Reading a minibinder's interface with a GIY-YIG domain protein

The surface our binder covers has two parts. One is the side of a helix, where tryptophan, leucine and isoleucine lie among polar and charged residues. The other is a neighbouring loop with its flanking strands. Both belong to the target, a GIY-YIG domain-containing protein from Hyphomicrobium. Every structure and every judgement of binding here comes from computation, and none has been measured.

The target sequence is: MGLQGFAPQKNVERIPAVYWPGVSGALHLHWAFSCRELPPFAAGHFNYVFVRSMPDGERTPLFIGETANFIERMQDHEQWRNAICLGMNEVHVNLSADSYWGRRLIESDLLQTHRPPLNRG

The starting binder, 66 residues with three helices, is: EELTDEQFEKLFKIFEKHRKKLKKALKKAKDPEEEKKLREEFRKKVLELAKDHPKVKEFLEEFLAQ

Folding the sequences together gives this model.
Amino acid sequence: MGLQGFAPQKNVERIPAVYWPGVSGALHLHWAFSCRELPPFAAGHFNYVFVRSMPDGERTPLFIGETANFIERMQDHEQWRNAICLGMNEVHVNLSADSYWGRRLIESDLLQTHRPPLNRG
Amino acid sequence: EELTDEQFEKLFKIFEKHRKKLKKALKKAKDPEEEKKLREEFRKKVLELAKDHPKVKEFLEEFLAQ
């Protein structure tokens, strides 16, 4: 209760940085967002991971993808409900590539390492 | 200079072949030094494959330097 007269600790709530390793050895920097409070992004060109994040810090990748329009993609993603059913609570986004081929290269590097349950192949 | 989807898909298939070979080799690696050597060989190979595509090569150099 004592929230009256106290500032929330919003200043210590930072967007977490999470590195996902690829088979090449590269560490791919992602930013973790709540799947319920995705920020609006002007650019929209992302690599992304649907993640089940546990309180103990364990993070399980459930789906790995790429998109040229993140906002549009998330509005109608065919695996969203399946990810929710598997416990998804975060979406991790990677802004490193602004081209289709760059995003495909990152996506493939990650898929060869992690093999998420909602990706096929 | 942008690649067409067709040009990229051809190059991507070749990259995937080498990436699959790297994955198999890494499963057999005995120690971290062998893993490092295998990844260095992979890096050299993919950069050579991208030599005629400067933007792809530049991207790979940044990505693989991590």
């Amino acid at each position: 209760m004592g929230l009256q007269g106290f500032a929330p600790q919003k200043n210590v709530e930072r967007i977490p940085a999470v590195y996902w390793p690829g088979v090449s050895g590269a560490l791919h920097l992602h930013w973790a967002f709540s799947c319920r409070e995705l920020p609006p992004f002007a650019a929209g060109h992302f690599n992304y991971v649907f993640v089940r994040s546990m309180p103990d810090g364990e993070r399980t990748p459930l789906f790995i993808g790429e998109t040229a329009n993140f906002i549009e993609r998330m509005q109608d993603h065919e695996q969203w409900r399946n990810a929710i059913c598997l416990g998804m609570n975060e979406v991790h986004v990677n802004l490193s590539a602004d081209s289709y081929w760059g995003r495909r290269l990152i996506e493939s590097d990650l898929l060869q390492t992690h093999r998420p349950p909602l990706n096929r192949g | 200079e942008e690649l067409t989807d067709e040009q990229f898909e051809k190059l991507f298939k070749i990259f995937e072949k080498h990436r699959k070979k790297l994955k198999k080799a890494l499963k057999k690696a005995k120690d971290p030094e062998e893993e490092k050597k295998l990844r260095e060989e992979f890096r050299k190979k993919v950069l050579e494959l991208a030599k005629d595509h400067p933007k792809v090569k530049e991207f790979l150099e940044e990505f693989l330097a991590q």

The binder's first helix lays Phe8, Phe12 and Phe15 along the target helix, around Trp101, Arg104 and Leu105, and further along its Glu16 and Arg19 hydrogen bond to the target's Ser108. From the second helix, Arg39 reaches the target loop at Val23 and Ser24. The third brings Phe59 against the target helix and Phe63 against the strand at Ala26 and His28. We compare each design with the current lead, the best so far, beginning with this one.

We start with two binder edits, phenylalanine 12 to aspartate and phenylalanine 59 to leucine. Predicted binding is much weaker. In the lead, Phe12 rests on the target's Arg104, Leu105 and Ser108, while Phe59 covers a patch including Trp101, Leu105 and Ile106. The variant has no reliable docked position. A charge on a greasy surface and a smaller side chain in a broad patch could each be responsible.

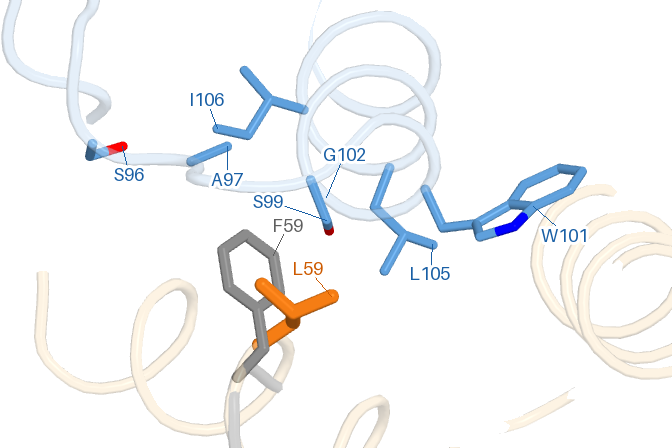
Phenylalanine 59 to leucine near Trp101, Leu105 and Ile106, with the old side chain gray, the new one orange and the target's residues blue. These views use one predicted model apiece and draw its polar contacts as dashes; the text follows the consensus of the predictions, so the two can differ.

Next comes aspartate 5 to tyrosine, and the modelled interface deteriorates sharply. Asp5, early in the first helix, only grazes the target's Tyr100, yet with a ring there the binder cannot be placed with confidence. So faint a contact does not explain the loss.

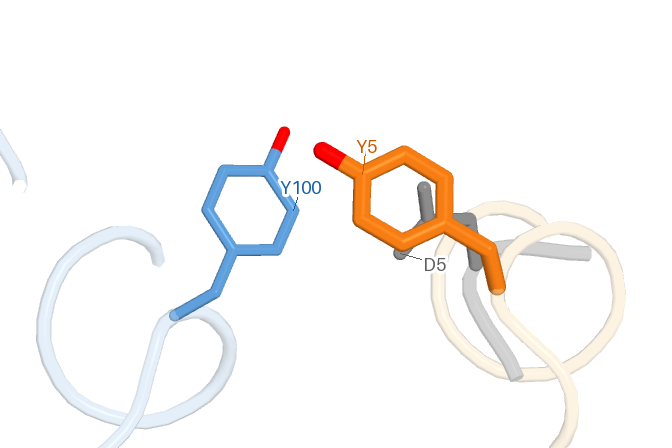
Aspartate 5 to tyrosine beside the target's Tyr100.

Leucine 22 to isoleucine is predicted to be very harmful. Leu22 brushes the target's Val23 and Ser24, and the variant's placement is uncertain. Isoleucine branches close to the backbone and suits a helix less well, so the cause may lie within the binder.

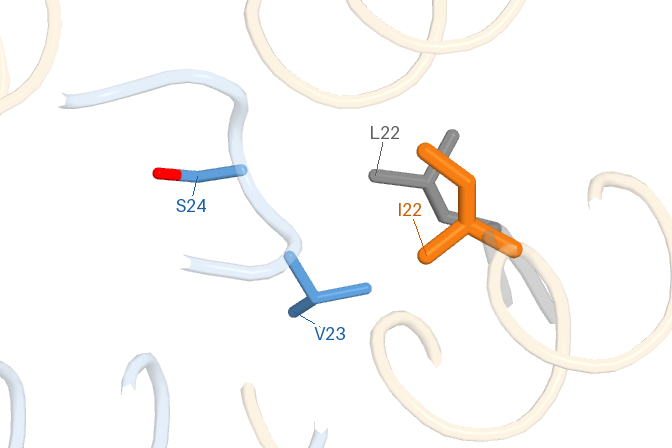
Leucine 22 to isoleucine next to the target's Val23 and Ser24.

With phenylalanine 8 to glycine, predicted binding is stronger. The ring lay against the target's Tyr100, Trp101 and Arg104, whereas glycine hardly reaches Trp101. Some other contacts go, including the salt bridge from the binder's Glu9 to Arg104, but its Leu11, Phe12 and Phe15 gain contacts with Leu105, Trp101 and Ser24 respectively. Removing bulk perhaps lets the helix settle more comfortably. This becomes the current lead.

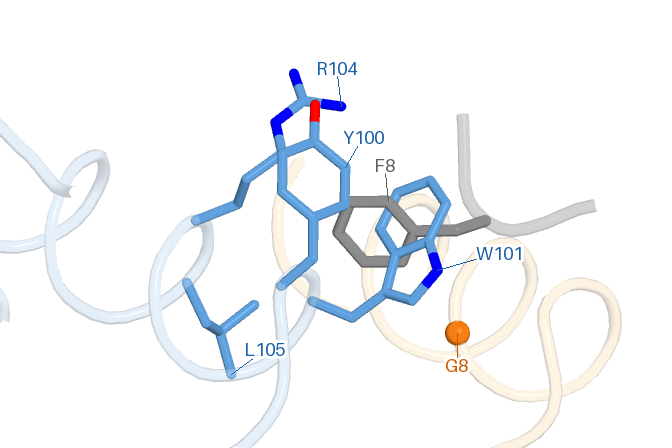
Phenylalanine 8 to glycine, with the target's Tyr100, Trp101, Arg104 and Leu105.

Now take phenylalanine 15 to leucine, glutamate 16 to methionine, arginine 39 to histidine and phenylalanine 63 to tyrosine. The modelled interface deteriorates badly. In the lead, both rings touch the target's Leu105 and Asp109, Glu16 bonds to Ser108, and Arg39 bonds to the backbone of Val23. No dependable complex emerges, and we cannot divide the blame.

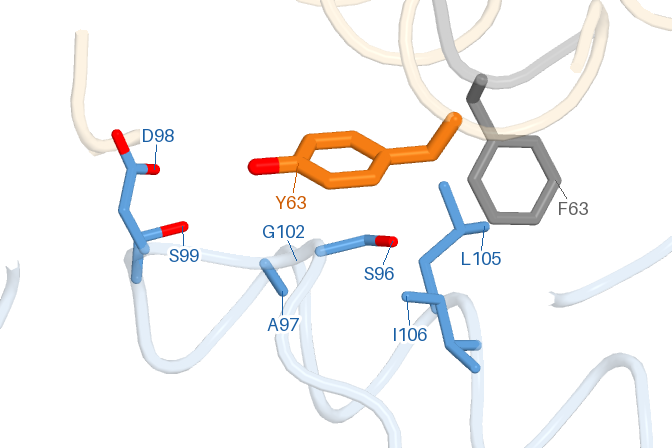
Phenylalanine 63 to tyrosine near the target's Ala97, Gly102, Leu105 and Ile106.

Glutamate 16 to glutamine, paired with phenylalanine 63 to glutamate, makes predicted binding far weaker, and the docking becomes uncertain. Glutamine could in principle keep the hydrogen bond to the target's Ser108. Glutamate 63 is more suspect, since it puts an acid where a ring met the target's Leu105, Ile106 and acidic Asp109, though it is not tested alone.

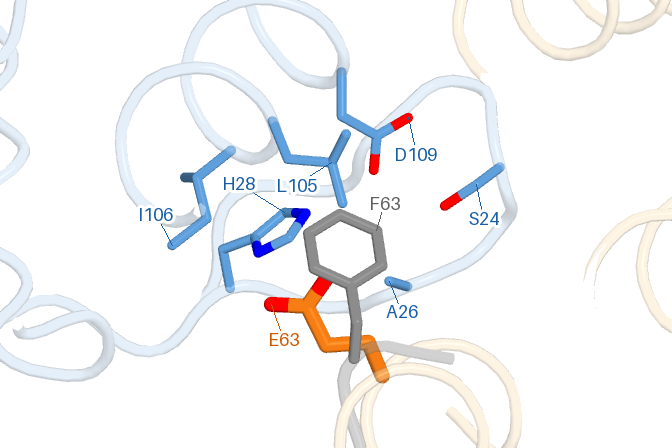
Phenylalanine 63 to glutamate, laid onto the earlier design's pose, near the target's His28, Leu105, Ile106 and Asp109.

The next design combines aspartate 5 to methionine, glutamate 9 to serine, lysine 23 to methionine and phenylalanine 63 to tyrosine. The set is predicted to be very harmful. Asp5 and Glu9 only skim the target's Trp101, but methionine cannot repeat Lys23's side-chain hydrogen bond to Gln112, and tyrosine adds a hydroxyl near the target's Leu105 and Ile106. With no trustworthy placement, these remain possibilities.

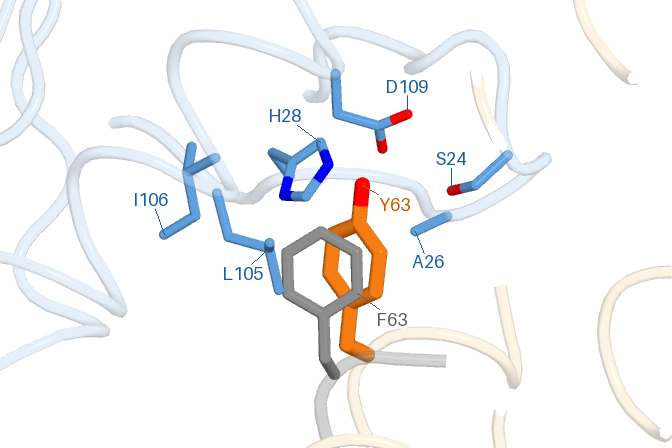
Phenylalanine 63 to tyrosine, laid onto the earlier design's pose, with the target's His28, Leu105, Ile106 and Asp109.

On its own, arginine 39 to lysine leaves predicted binding much weaker. Arginine bonds to the backbone of the target's Val23 and leans on Ser24 and Gly25. Lysine keeps only the Gly25 contact, and the binder's Gln66 also loses its bond to the target's His28. The charge is unchanged, so reaching the loop backbone seems to matter more than being positive.

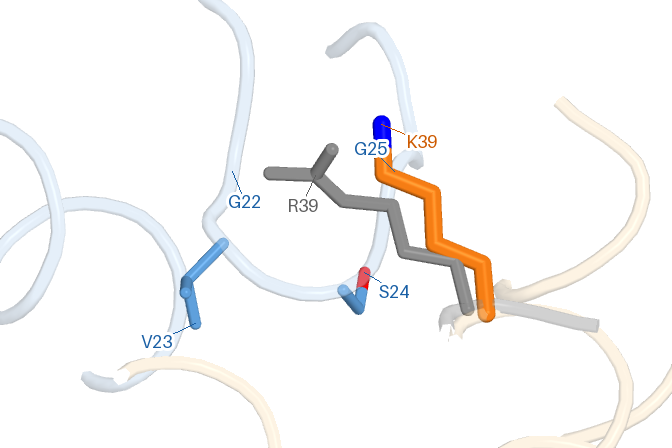
Arginine 39 to lysine at the target loop around Val23, Ser24 and Gly25.

When we change glycine 8 to methionine, the modelled interface deteriorates greatly. Methionine presses on the target's Trp101, which glycine scarcely met, and the binder's Gln66 trades its bond with His28 for a backbone pairing with Leu27. Both phenylalanine and methionine make more contact here than glycine and fare worse, suggesting that this spot needs clearance.

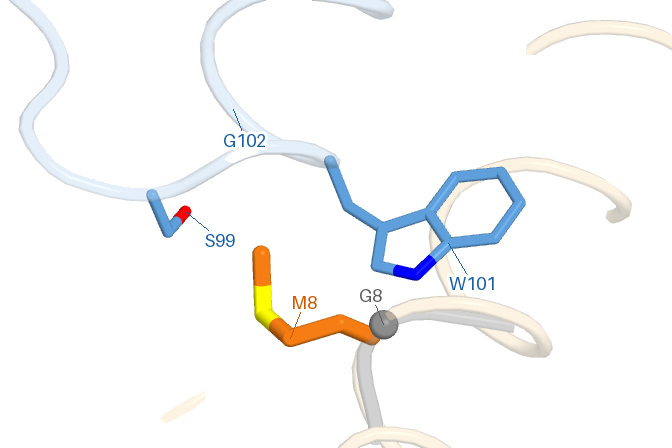
Glycine 8 to methionine beside the target's Ser99, Trp101 and Gly102.

Consider phenylalanine 15 to tyrosine, arginine 19 to tryptophan, lysine 23 to asparagine and glutamine 66 to asparagine. Predicted binding is weaker. Tyr15 gains a hydrogen bond to the target's Asp109 but leaves Ser24, and Trp19 keeps Gln112 but leaves Val23. The bonds from binder positions 16, 23 and 66 to Ser108, Gln112 and His28 all disappear, and the new bond apparently cannot make up for them.

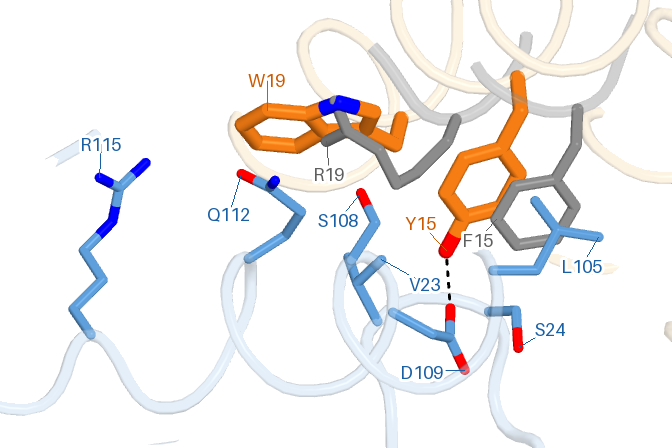
Arginine 19 to tryptophan and phenylalanine 15 to tyrosine, near the target's Val23, Leu105, Asp109 and Gln112.

Another design brings leucine 3 to valine, lysine 23 to glycine, arginine 39 to glutamine and phenylalanine 63 to isoleucine. The modelled interface improves. Position 3 stays clear of the target, Gly23 gives up the bond to Gln112, and Ile63 holds only the target's Ile106. Gln39, though neutral, preserves the bond to the Val23 backbone, and the binder's Arg43 adds one to the Ser24 backbone. That firmer hold on the loop may help, but no edit can claim the credit alone. All four pass into the current lead.

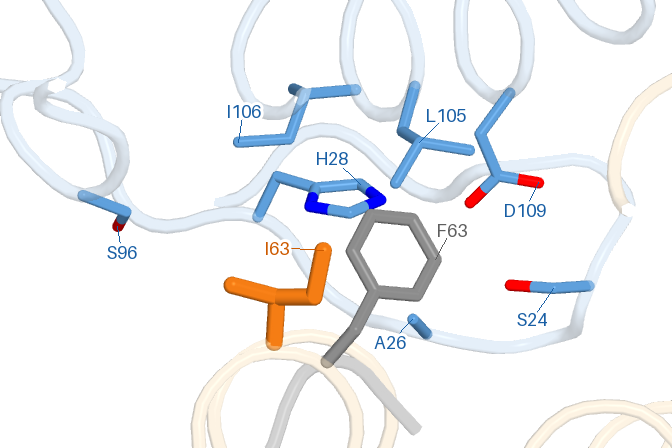
Phenylalanine 63 to isoleucine, with the target's His28, Leu105, Ile106 and Asp109.

Aspartate 5 to phenylalanine with glutamine 39 to asparagine is predicted to be severely harmful, and no convincing complex forms. Asparagine is a carbon shorter and may fall short of the target's Val23 backbone. However, although Asp5 has no lasting target contact, a ring there has already been costly on its own.

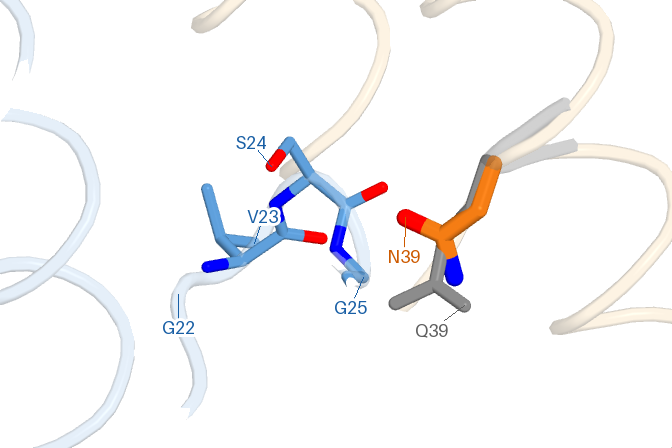
Glutamine 39 to asparagine, laid onto the earlier design's pose, beside the target's Val23, Ser24 and Gly25.

After arginine 19 to histidine and glycine 23 to aspartate, predicted binding is far weaker. His19 keeps a bond to the target's Ser108 and swaps the one to Gln112 for Asp109, while Asp23 forms a salt bridge with Arg115. Meanwhile the binder's Glu16 lets go of Ser108, and its Ile63 of Ile106. The new pairings look attractive, and the contacts do not readily explain so large a drop.

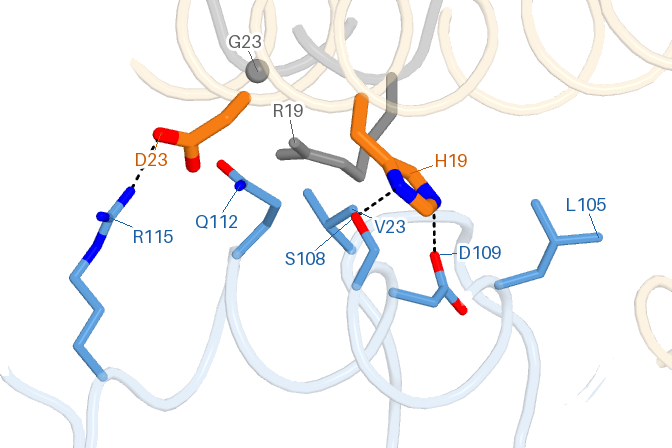
Arginine 19 to histidine and glycine 23 to aspartate, near the target's Ser108, Asp109, Gln112 and Arg115.

We then try glycine 8 to methionine, glutamine 39 to arginine, arginine 43 to lysine and isoleucine 63 to phenylalanine. The modelled interface deteriorates steeply. Arg39 keeps the bond to the target's Val23 and Phe63 regains broad contact, but Lys43 loses the bond to Ser24. Met8 again sits against the target's Trp101 and, given its earlier showing alone, is a likely contributor.

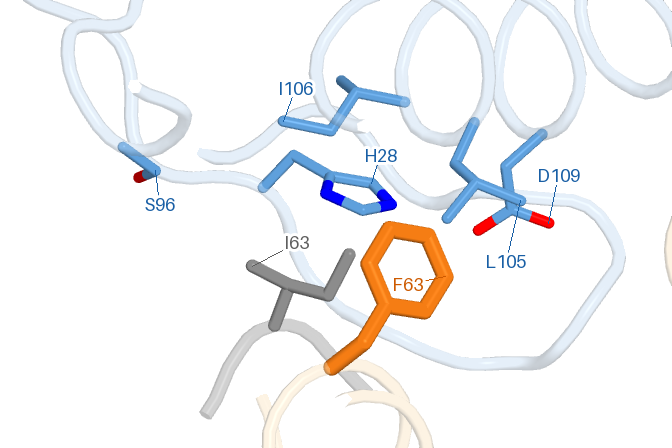
Isoleucine 63 to phenylalanine among the target's His28, Leu105, Ile106 and Asp109.

Glycine 23 to lysine plus glutamine 39 to histidine gives much weaker predicted binding. His39 retains the bond to the target's Val23 backbone, so that bond is no guarantee. Lys23 bonds to the Gln112 backbone but brings its positive charge near the target's Arg115, and the binder's Arg19 and Arg43 lose their bonds to Gln112 and Ser24. Repulsion and these losses may both count.

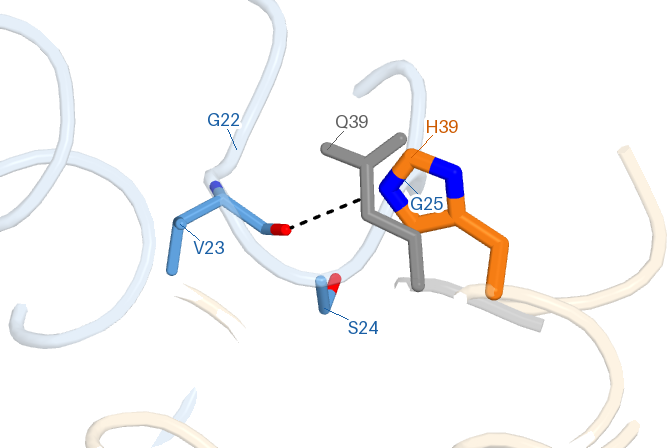
Glutamine 39 to histidine beside the target's Val23, Ser24 and Gly25.

Glycine 8 to phenylalanine, glutamate 9 to isoleucine, arginine 43 to asparagine and leucine 64 to tyrosine are together predicted to be very harmful. Gly8 and Glu9 just reach the target's Trp101, Arg43 bonds to Ser24, and Leu64 skirts Ser24 and Ala26. The variant's position is unresolved. Renewed bulk at position 8 fits our earlier picture, though the other edits may contribute.

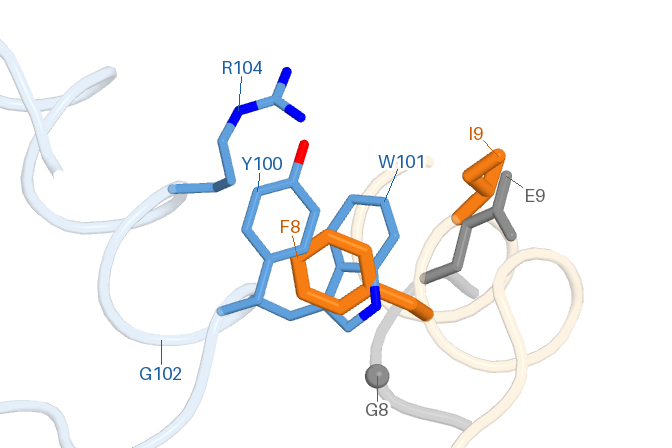
Glycine 8 to phenylalanine and glutamate 9 to isoleucine, laid onto the earlier design's pose, near the target's Tyr100, Trp101 and Arg104.

With arginine 43 to alanine and isoleucine 63 to methionine, predicted binding is essentially unchanged. Alanine drops the bond to the target's Ser24, while flexible methionine spreads from Ile106 onto His28 and Leu105. Either the changes offset each other or neither matters much. We keep the current lead.

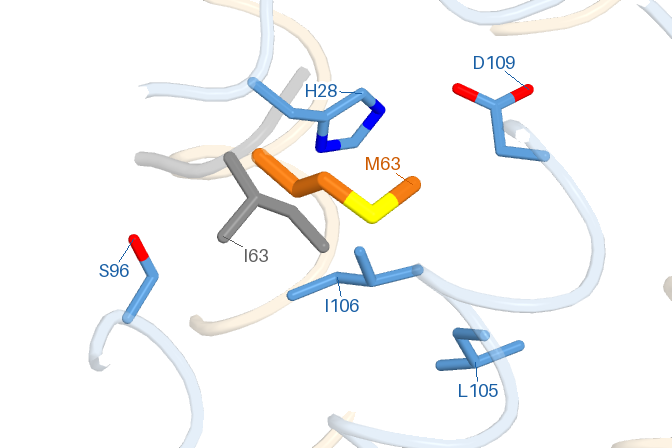
Isoleucine 63 to methionine near the target's His28, Leu105 and Ile106.

Lysine 57 to leucine and leucine 64 to phenylalanine, both in the third helix, are together predicted to be helpful. Position 57 makes no persistent target contact either way, and Phe64 meets the target's Ser24 and Ala26 as lightly as leucine did. The gains are elsewhere: the binder's Phe12 reaches Ser108, and its Phe59 reaches Ser96 and Ile106. The effect may therefore be indirect, through how the helices sit. Both edits join the current lead.

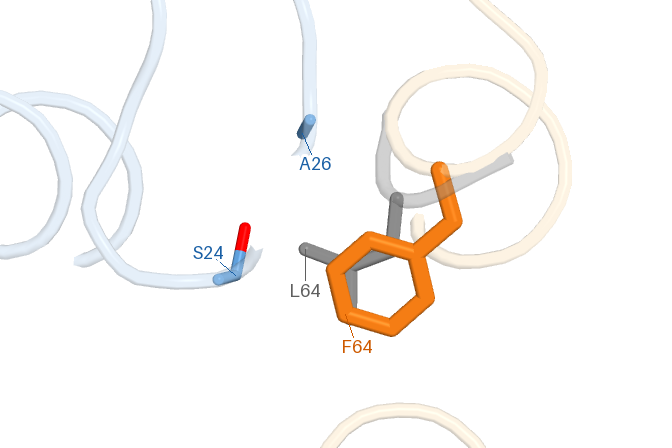
Leucine 64 to phenylalanine beside the target's Ser24 and Ala26.

For glutamine 39 to leucine with isoleucine 63 to tryptophan, the modelled interface deteriorates drastically, leaving no credible docked arrangement. Leucine's side chain cannot hydrogen bond to the target's Val23 backbone. Tryptophan may also be too large for the space that Ile63 loosely occupies near the target's His28, Leu105 and Ile106.

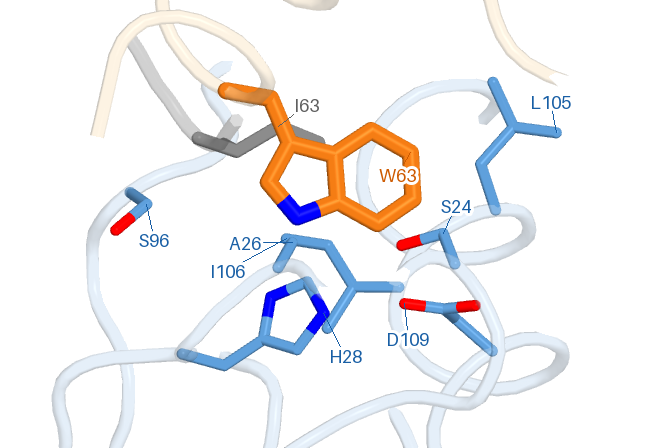
Isoleucine 63 to tryptophan, with the target's Ala26, His28, Leu105 and Ile106.

The best design overall is thus the lead carrying Val3, Gly8, Gly23, Gln39, Leu57, Ile63 and Phe64. Its predicted binding is far stronger than the starting design's, and its interface is modelled with confidence.

Its sequence is: EEVTDEQGEKLFKIFEKHRKKLGKALKKAKDPEEEKKLQEEFRKKVLELAKDHPKVLEFLEEIFAQ

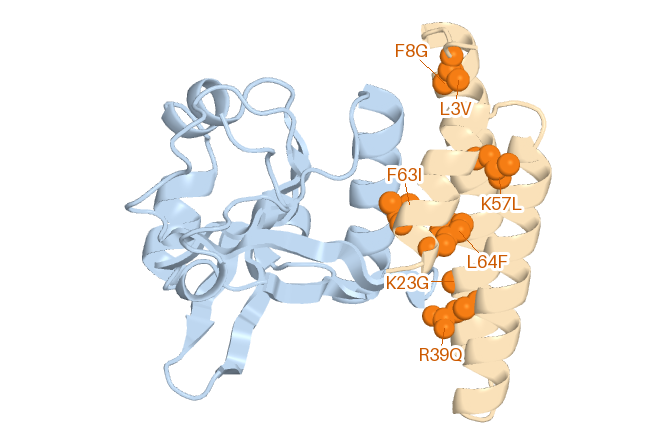
The whole final complex, with the target pale blue, the binder pale orange and the side chains that differ from the start as orange spheres.

So what does this target want? The predictions favor hydrophobic cover for its helix from Trp101 to Ile106, supplied by the binder's Phe12, Phe15 and Phe59, with Val56 and Leu60 alongside. Around that core they favor polar partners: Glu9 for the target's Arg104, Glu16 for Ser108, and Arg19 for Ser108 and Gln112, with Gln66 bonding to the backbone of Leu29 at the edge. These roles rest mainly on modelled contacts, since none of these positions is edited alone.

At the target loop, the predictions favor a side chain at binder position 39 that can hydrogen bond to the Val23 backbone, as glutamine and arginine do, with Leu22 and Phe42 packed nearby. Arg43's bond to Ser24 appears dispensable, at least with methionine at 63. They favor glycine at position 8 and, on less direct evidence, glycine at 23 and a moderate hydrophobic side chain at 63.

They disfavor bulk at binder position 8, tyrosine at 5, isoleucine at 22 and lysine at 39. Acids at 12 or 63, and tyrosine or tryptophan at 63, also look worth avoiding, though these appear only alongside other edits. Above all, an added contact need not mean stronger predicted binding, and beside the target's Trp101 the predictions favor leaving room at position 8.